# Mutating a nanobody against a DUF7684 domain

The target was a DUF7684 domain-containing protein from Pseudomonadota.

Target sequence: MKKIVLLSNKKYSAESEDFLLSLINQGCELICFVGLDCESWEEAMDELAIGDGSNPKYITTTSHPAESLDEVINMAKHMKTGGSNNINVIEV

Starting nanobody, numbered sequentially along the chain: QVQLQESGGGLVQAGGSLRLSCAASGTIDNIRYMGWYRQAPGKERELVAGIYRSGRIIYADSVKGRFTISRDNAKNTVYLQMNSLKPEDTAVYYCAVYARGGGYRTSLSPYWGQGTQVTVSS

All structures and mutation effects here came from computation, not laboratory measurement.

## Round 1: Arg53Ser + Arg105Gly

Arg53 in CDR2 formed a salt bridge with target Glu43, and Arg105 in CDR3 lay against target Met75 and Met79. The pair was predicted to boost binding and became the incumbent, the best design so far.

Ser53 hydrogen-bonded to target Glu43, while Gly105 only grazed the target. Serine may have been enough to satisfy the carboxylate, though neither mutation was isolated.

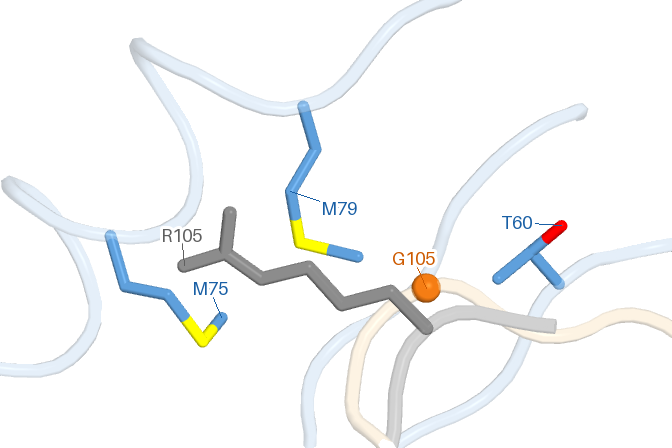
Arg105Gly near target Thr60, Met75 and Met79, with the old side chain gray, the new one orange and the target blue. Here and below, any dashes link polar atoms that lie close in one sampled model; the description keeps to bonds found in a majority of the models.

## Round 2: Ile58Phe + Arg100Tyr

Ile58 in CDR2 rested on target Asp52; Arg100 in CDR3 paired with target Asp46 and hydrogen-bonded to Thr61. The predicted effect was strongly negative.

Phe58 made no lasting contact. Tyr100 hydrogen-bonded to both of the arginine's partners but could not form a salt bridge, a likely cost on an acidic surface.

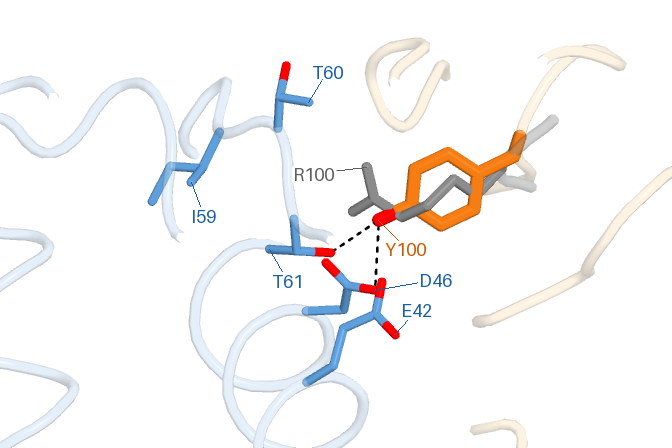
Arg100Tyr beside target Glu42, Asp46 and Thr61.

## Round 3: Tyr33Asp + Tyr52Phe + Arg100Asp + Leu108Ile

Tyr33 in CDR1 touched target Ile50 and the Asp52 backbone, and Tyr52 in CDR2 met target Glu47 and the Gly51 backbone. In CDR3, Arg100 paired with target Asp46, and Leu108 touched target Asp46 and Ile50. These mutations were predicted to diminish binding sharply.

The variant could not be placed reliably. Its new aspartates may have been repelled by the target's carboxylates.

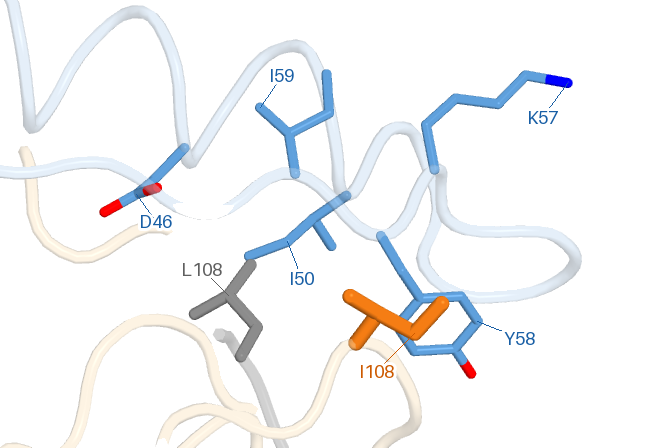
Leu108Ile near target Asp46, Ile50 and Tyr58, with the variant overlaid on the earlier pose.

## Round 4: Arg100Lys + Tyr104Arg

Arg100 still held target Asp46 and Thr61, while Tyr104 in CDR3 leaned on target Thr62, His64 and Met75. The predicted effect was positive, making this the new incumbent.

Lys100 formed salt bridges with target Glu42 and Asp46 and hydrogen-bonded to Thr61's side chain and backbone. Arg104 only brushed target Met75. Lysine's contacts or the extra positive charge could have explained the gain.

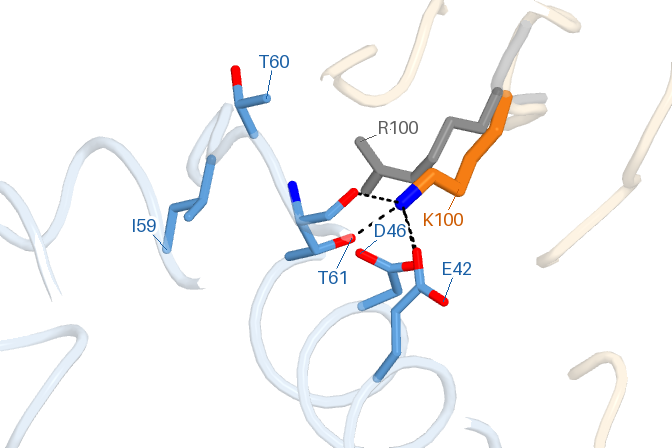
Arg100Lys with target Glu42, Asp46 and Thr61.

## Round 5: Ala99Ser + Gly105Arg

In CDR3, Ala99 had no persistent target contact, and Gly105 skimmed target Thr60, Thr62 and Met79. The predicted effect was neutral, so the incumbent stayed.

Neither new residue engaged the target. Arg105 did not recover its original methionine contacts, suggesting that this position now mattered little.

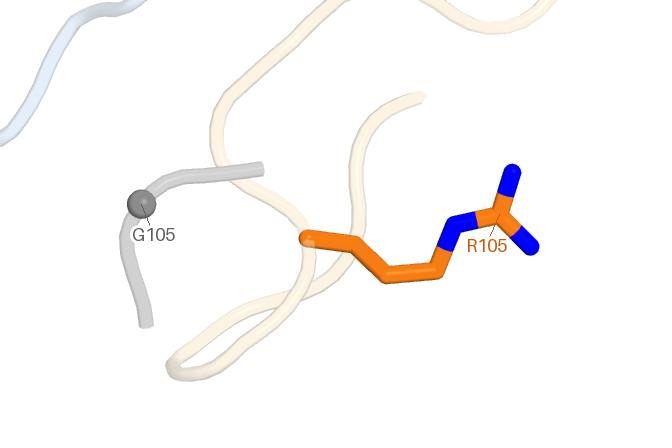
Gly105Arg, with the old binder overlaid on the new pose and no target residue near enough to draw.

## Round 6: Tyr98Phe + Lys100Arg + Thr106Ser + Ser107Pro

Tyr98 in CDR3 covered target Ile50, Gly53 and Pro56 and hydrogen-bonded to the Gly53 backbone. Lys100 bridged target Glu42 and Asp46, while Thr106 and Ser107 passed lightly by the strand around target Thr60. Predicted binding hardly moved.

Phe98 kept the packing without the hydrogen bond, Arg100 reached both acids, and Ser106 and Pro107 remained peripheral. Either positive residue seemed workable at 100.

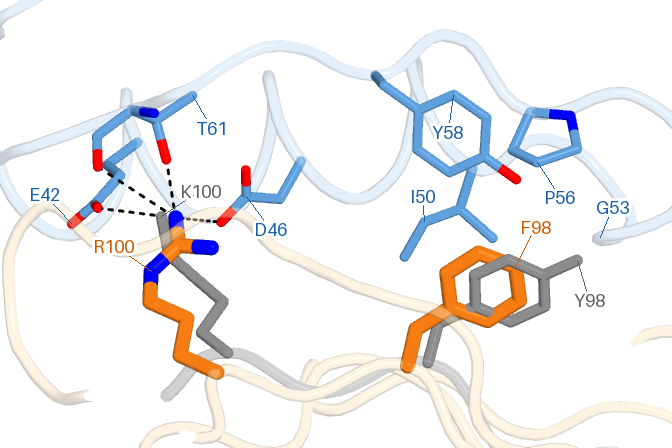
Lys100Arg and Tyr98Phe with target Glu42, Asp46, Ile50 and Pro56.

## Round 7: Tyr98Phe + Gly105Arg

Tyr98 offered its ring and hydroxyl around target Gly53, whereas Gly105 scarcely met the target. Again, the predicted effect was neutral.

Phe98 preserved the ring contacts, and Arg105 found no partner. The hydroxyl at 98 appeared dispensable.

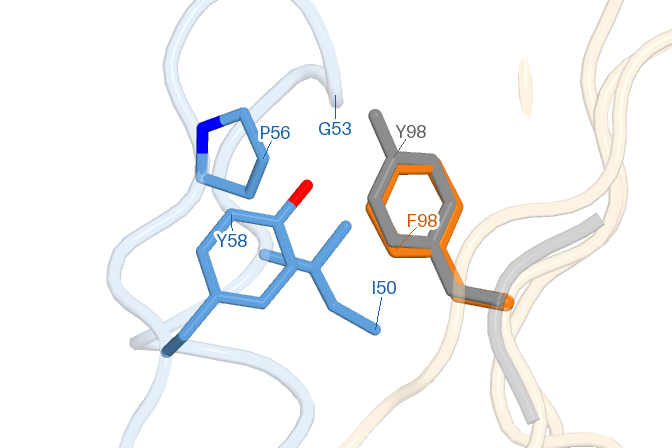
Tyr98Phe against target Ile50, Gly53 and Pro56.

## Round 8: Ile58Thr + Leu108Tyr

Ile58 sat against target Asp52, and Leu108 against target Ile50. The pair was predicted to diminish binding.

Tyr108 spread over target Asp46, Ala49, Ile50, Pro56 and Tyr58 and added backbone hydrogen bonds, but Thr58 lost its contact. As in round 2, giving up Ile58 may have been costly; so may burying a hydroxyl at 108.

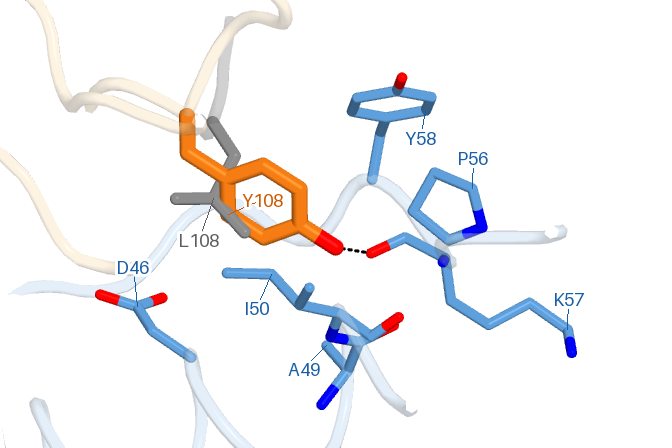
Leu108Tyr among target Ala49, Ile50, Pro56 and Tyr58.

## Round 9: Tyr33Thr + Ser53Ile + Thr106Asn + Pro110Val

Tyr33 engaged target Ile50 and Asp52, Ser53 bonded to target Glu43, Thr106 grazed the target strand, and Pro110 in CDR3 rested on target Tyr58. A large negative effect was predicted.

No trustworthy binding arrangement emerged. Losing the ring at 33 and putting a nonpolar residue beside the target's glutamate were plausible causes.

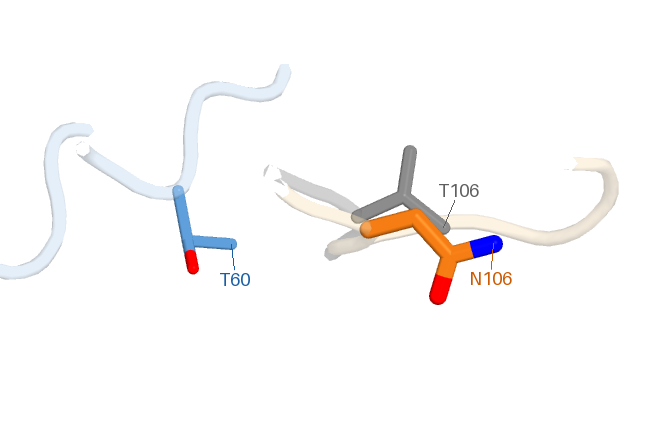
Thr106Asn near target Thr60.

## Round 10: Tyr52Asp + Ser53Leu + Tyr98Arg + Gly105Leu

Tyr52 touched target Glu47, Ile50 and Gly51, and Ser53 bonded to target Glu43. Tyr98 covered target Ile50 and Pro56; Gly105 was marginal. Together, the mutations were predicted to diminish binding greatly.

The pose was too uncertain to assign contacts. The binder's new aspartate may have faced target Glu47, and Arg98 probably suited its nonpolar patch poorly.

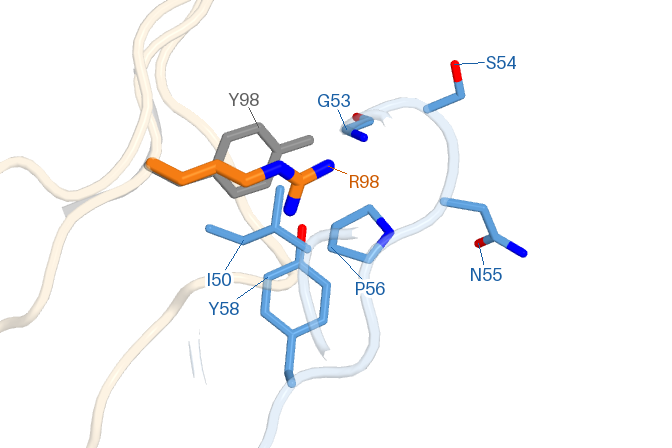
Tyr98Arg near target Ile50, Gly53 and Pro56, with the variant superimposed on the earlier pose.

## Round 11: Lys100Leu + Gly105His

Lys100 linked target Glu42, Asp46 and Thr61, while Gly105 made only glancing contact. The predicted effect was negative.

Leu100 lost the salt bridges and hydrogen bonds. His105 settled against target Thr62, Met75 and Met79, which apparently could not make up for the missing charge.

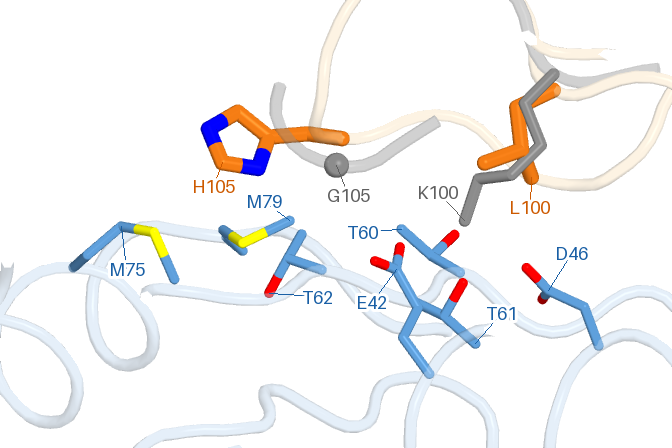
Lys100Leu and Gly105His with target Glu42, Asp46, Met75 and Met79.

## Round 12: Tyr33Val + Pro110Met

Tyr33 touched target Ile50 and bonded to the Asp52 backbone; Pro110 lay on target Tyr58. This combination was predicted to diminish binding severely.

Val33 still reached target Ile50 but lacked the hydrogen bond, and Met110 only brushed target Tyr58. The binder's Tyr52 also left Ile50, so the packing there may have loosened.

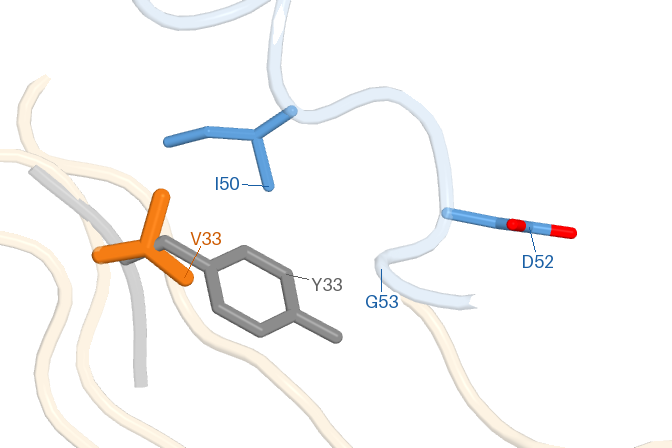
Tyr33Val beside target Ile50, Asp52 and Gly53.

## Round 13: Arg32Lys + Tyr33Phe + Ser54Ala + Arg104Asp

Arg32 in CDR1 formed salt bridges with target Glu42 and Asp46, and Tyr33 bonded to the target's Asp52 backbone. Ser54 in CDR2 hydrogen-bonded to target Glu47, and Arg104 grazed target Met75. The predicted effect of the set was negative.

Lys32 paired only with target Asp46, Phe33 and Ala54 lost their hydrogen bonds, and Asp104 stayed clear of the target. Any of these polar losses, or the charge reversal, could have contributed.

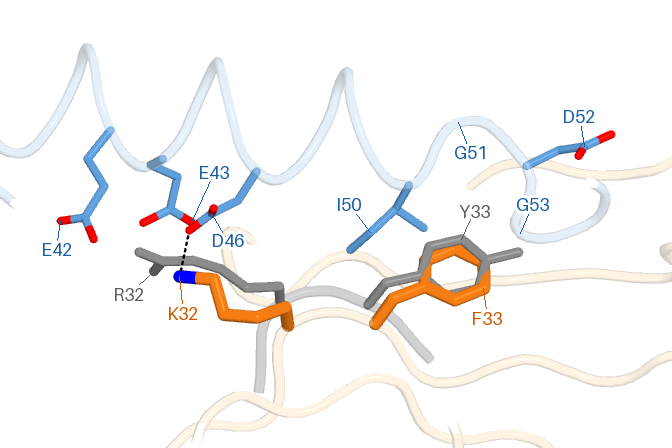
Arg32Lys and Tyr33Phe with target Glu42, Asp46, Ile50 and Asp52.

## Round 14: Tyr52Trp + Leu108Thr

Tyr52 lay across target Glu47 and Ile50 and bonded to the Gly51 backbone; Leu108 also touched target Ile50. The prediction was for sharply diminished binding.

Trp52 met target Glu47, Gly51 and Asp52 without the hydrogen bond. Thr108 touched target Asp46 and Ile50, and the binder's Pro110 lost target Tyr58. Excess bulk at 52 or a smaller, more polar residue at 108 may have spoiled the fit.

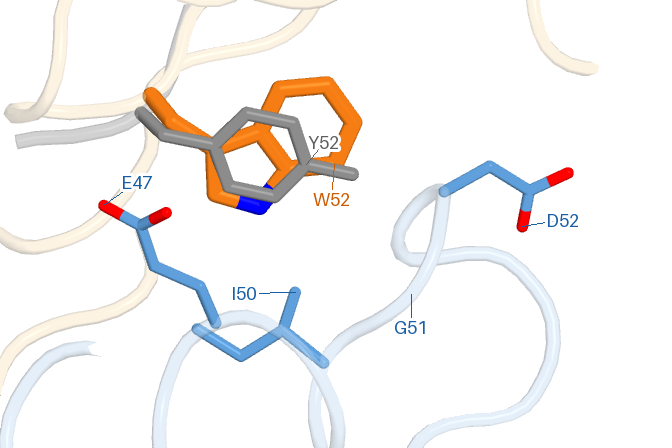
Tyr52Trp with target Glu47, Ile50, Gly51 and Asp52.

## Round 15: Tyr98Phe + Pro110Leu

Tyr98 covered target Ile50, Gly53 and Pro56, and Pro110 touched target Tyr58. The predicted effect was negligible.

Leu110 scarcely reached target Tyr58, but Phe98 extended to it, perhaps compensating. Tyr33 lost its backbone hydrogen bond, hinting that its ring mattered more than its hydroxyl.

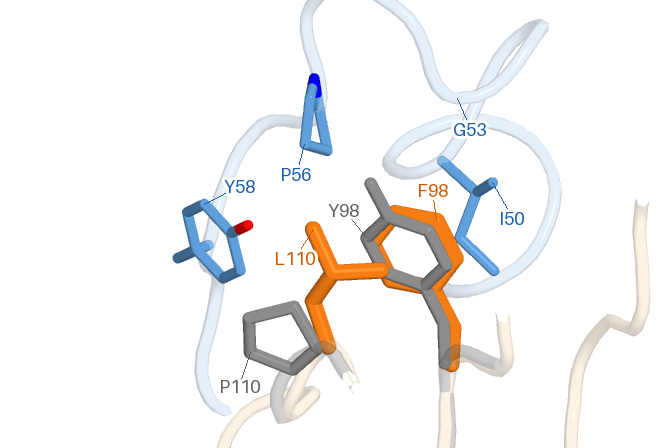
Tyr98Phe and Pro110Leu near target Ile50, Pro56 and Tyr58.

## Round 16: Tyr52Asn + Leu108Phe

Tyr52 met target Glu47, Ile50 and Gly51, while Leu108 met only target Ile50. Binding was predicted to stay about level.

Asn52 retained only target Glu47, whereas Phe108 covered target Asp46, Ala49, Ile50, Pro56 and Tyr58. A gain at 108 may have offset a loss at 52, or both mutations may simply have been tolerated.

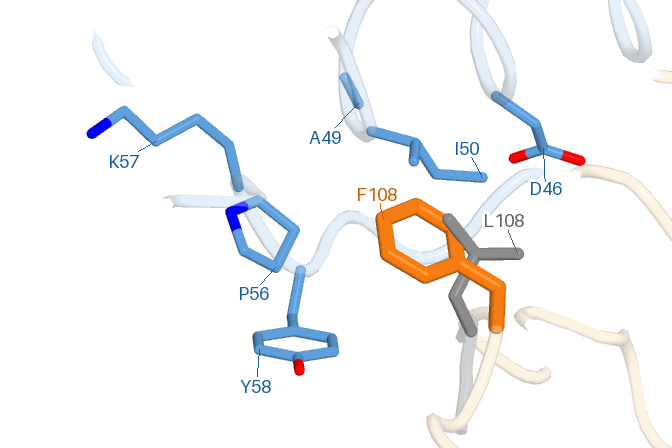
Leu108Phe among target Ala49, Ile50, Pro56 and Tyr58.

## Round 17: Tyr98Asp + Leu108Met

Tyr98 and Leu108 both rested on target Ile50, with Tyr98 also reaching target Gly53 and Pro56. Their replacement had a strongly negative predicted effect.

Asp98 and Met108 made only faint contacts, and the binder's Ser53 lost its bond to target Glu43. Exchanging a ring for a carboxylate probably left the hydrophobic patch poorly covered.

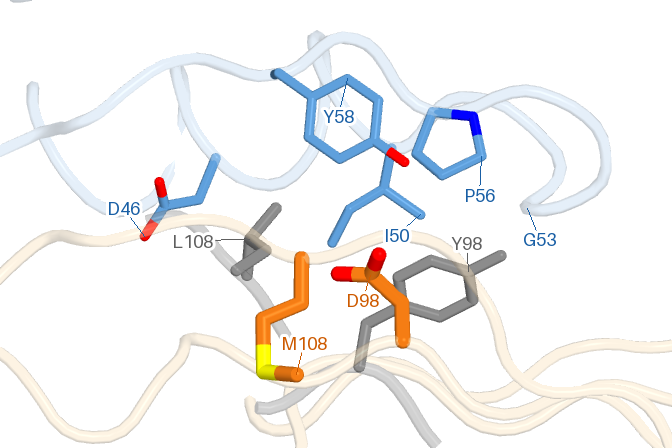
Tyr98Asp and Leu108Met near target Ile50, Pro56 and Tyr58.

## Round 18: Asn30Ile + Tyr98Phe + Gly101Val + Ser107Pro

Asn30 in CDR1 and Gly101 in CDR3 had no lasting target contacts. Tyr98 covered target Ile50, Gly53 and Pro56, and Ser107 skimmed target Ile59 and Thr60. The set was predicted to boost binding and replaced the incumbent.

Phe98 kept its packing, Pro107 grazed target Thr60, and Ile30 and Val101 stayed off the target. Arg32 gained a salt bridge with target Glu43, but that had also happened in neutral round 6. The contacts did not explain the gain; valine and proline may have stiffened CDR3.

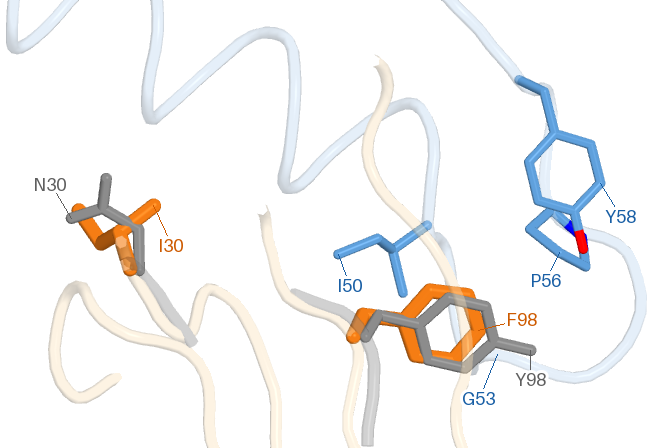
Tyr98Phe and Asn30Ile, with target Ile50, Gly53, Pro56 and Tyr58.

## The final design

The best design combined the mutations of rounds 1, 4 and 18. It had a confidently modelled interface and was predicted to bind far better than the start.

Final sequence: QVQLQESGGGLVQAGGSLRLSCAASGTIDIIRYMGWYRQAPGKERELVAGIYSSGRIIYADSVKGRFTISRDNAKNTVYLQMNSLKPEDTAVYYCAVFAKVGGRGTPLSPYWGQGTQVTVSS

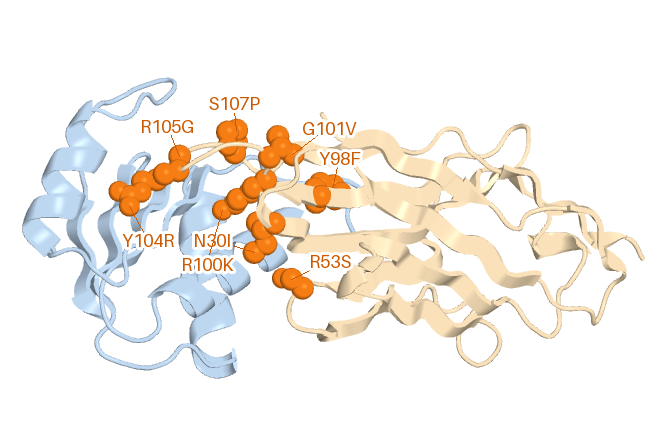
The final complex, with the target pale blue, the binder pale orange and the mutated side chains as orange spheres.

## What the target wanted

The predictions favored positive and hydrogen-bonding side chains against the target's acidic helix: Arg32 and lysine or arginine at 100 for target Glu42 and Asp46, and Ser53 and Ser54 for target Glu43 and Glu47. In the final model, Arg104 also paired with target Glu67.

Around target Ile50 and the following loop, they favored Tyr33, phenylalanine or tyrosine at 98, and leucine or possibly phenylalanine at 108. The binder's Tyr52, Ile58 and framework Tyr37 held the same loop, and Pro110 met target Tyr58, although 52 and 110 allowed some substitution.

The predictions disfavored variants that removed the ring at 33 or 98, the positive charge at 100 or the isoleucine at 58, as well as those adding acidic residues or making 53 hydrophobic. These mutations always came with others, so their individual costs remained inferences.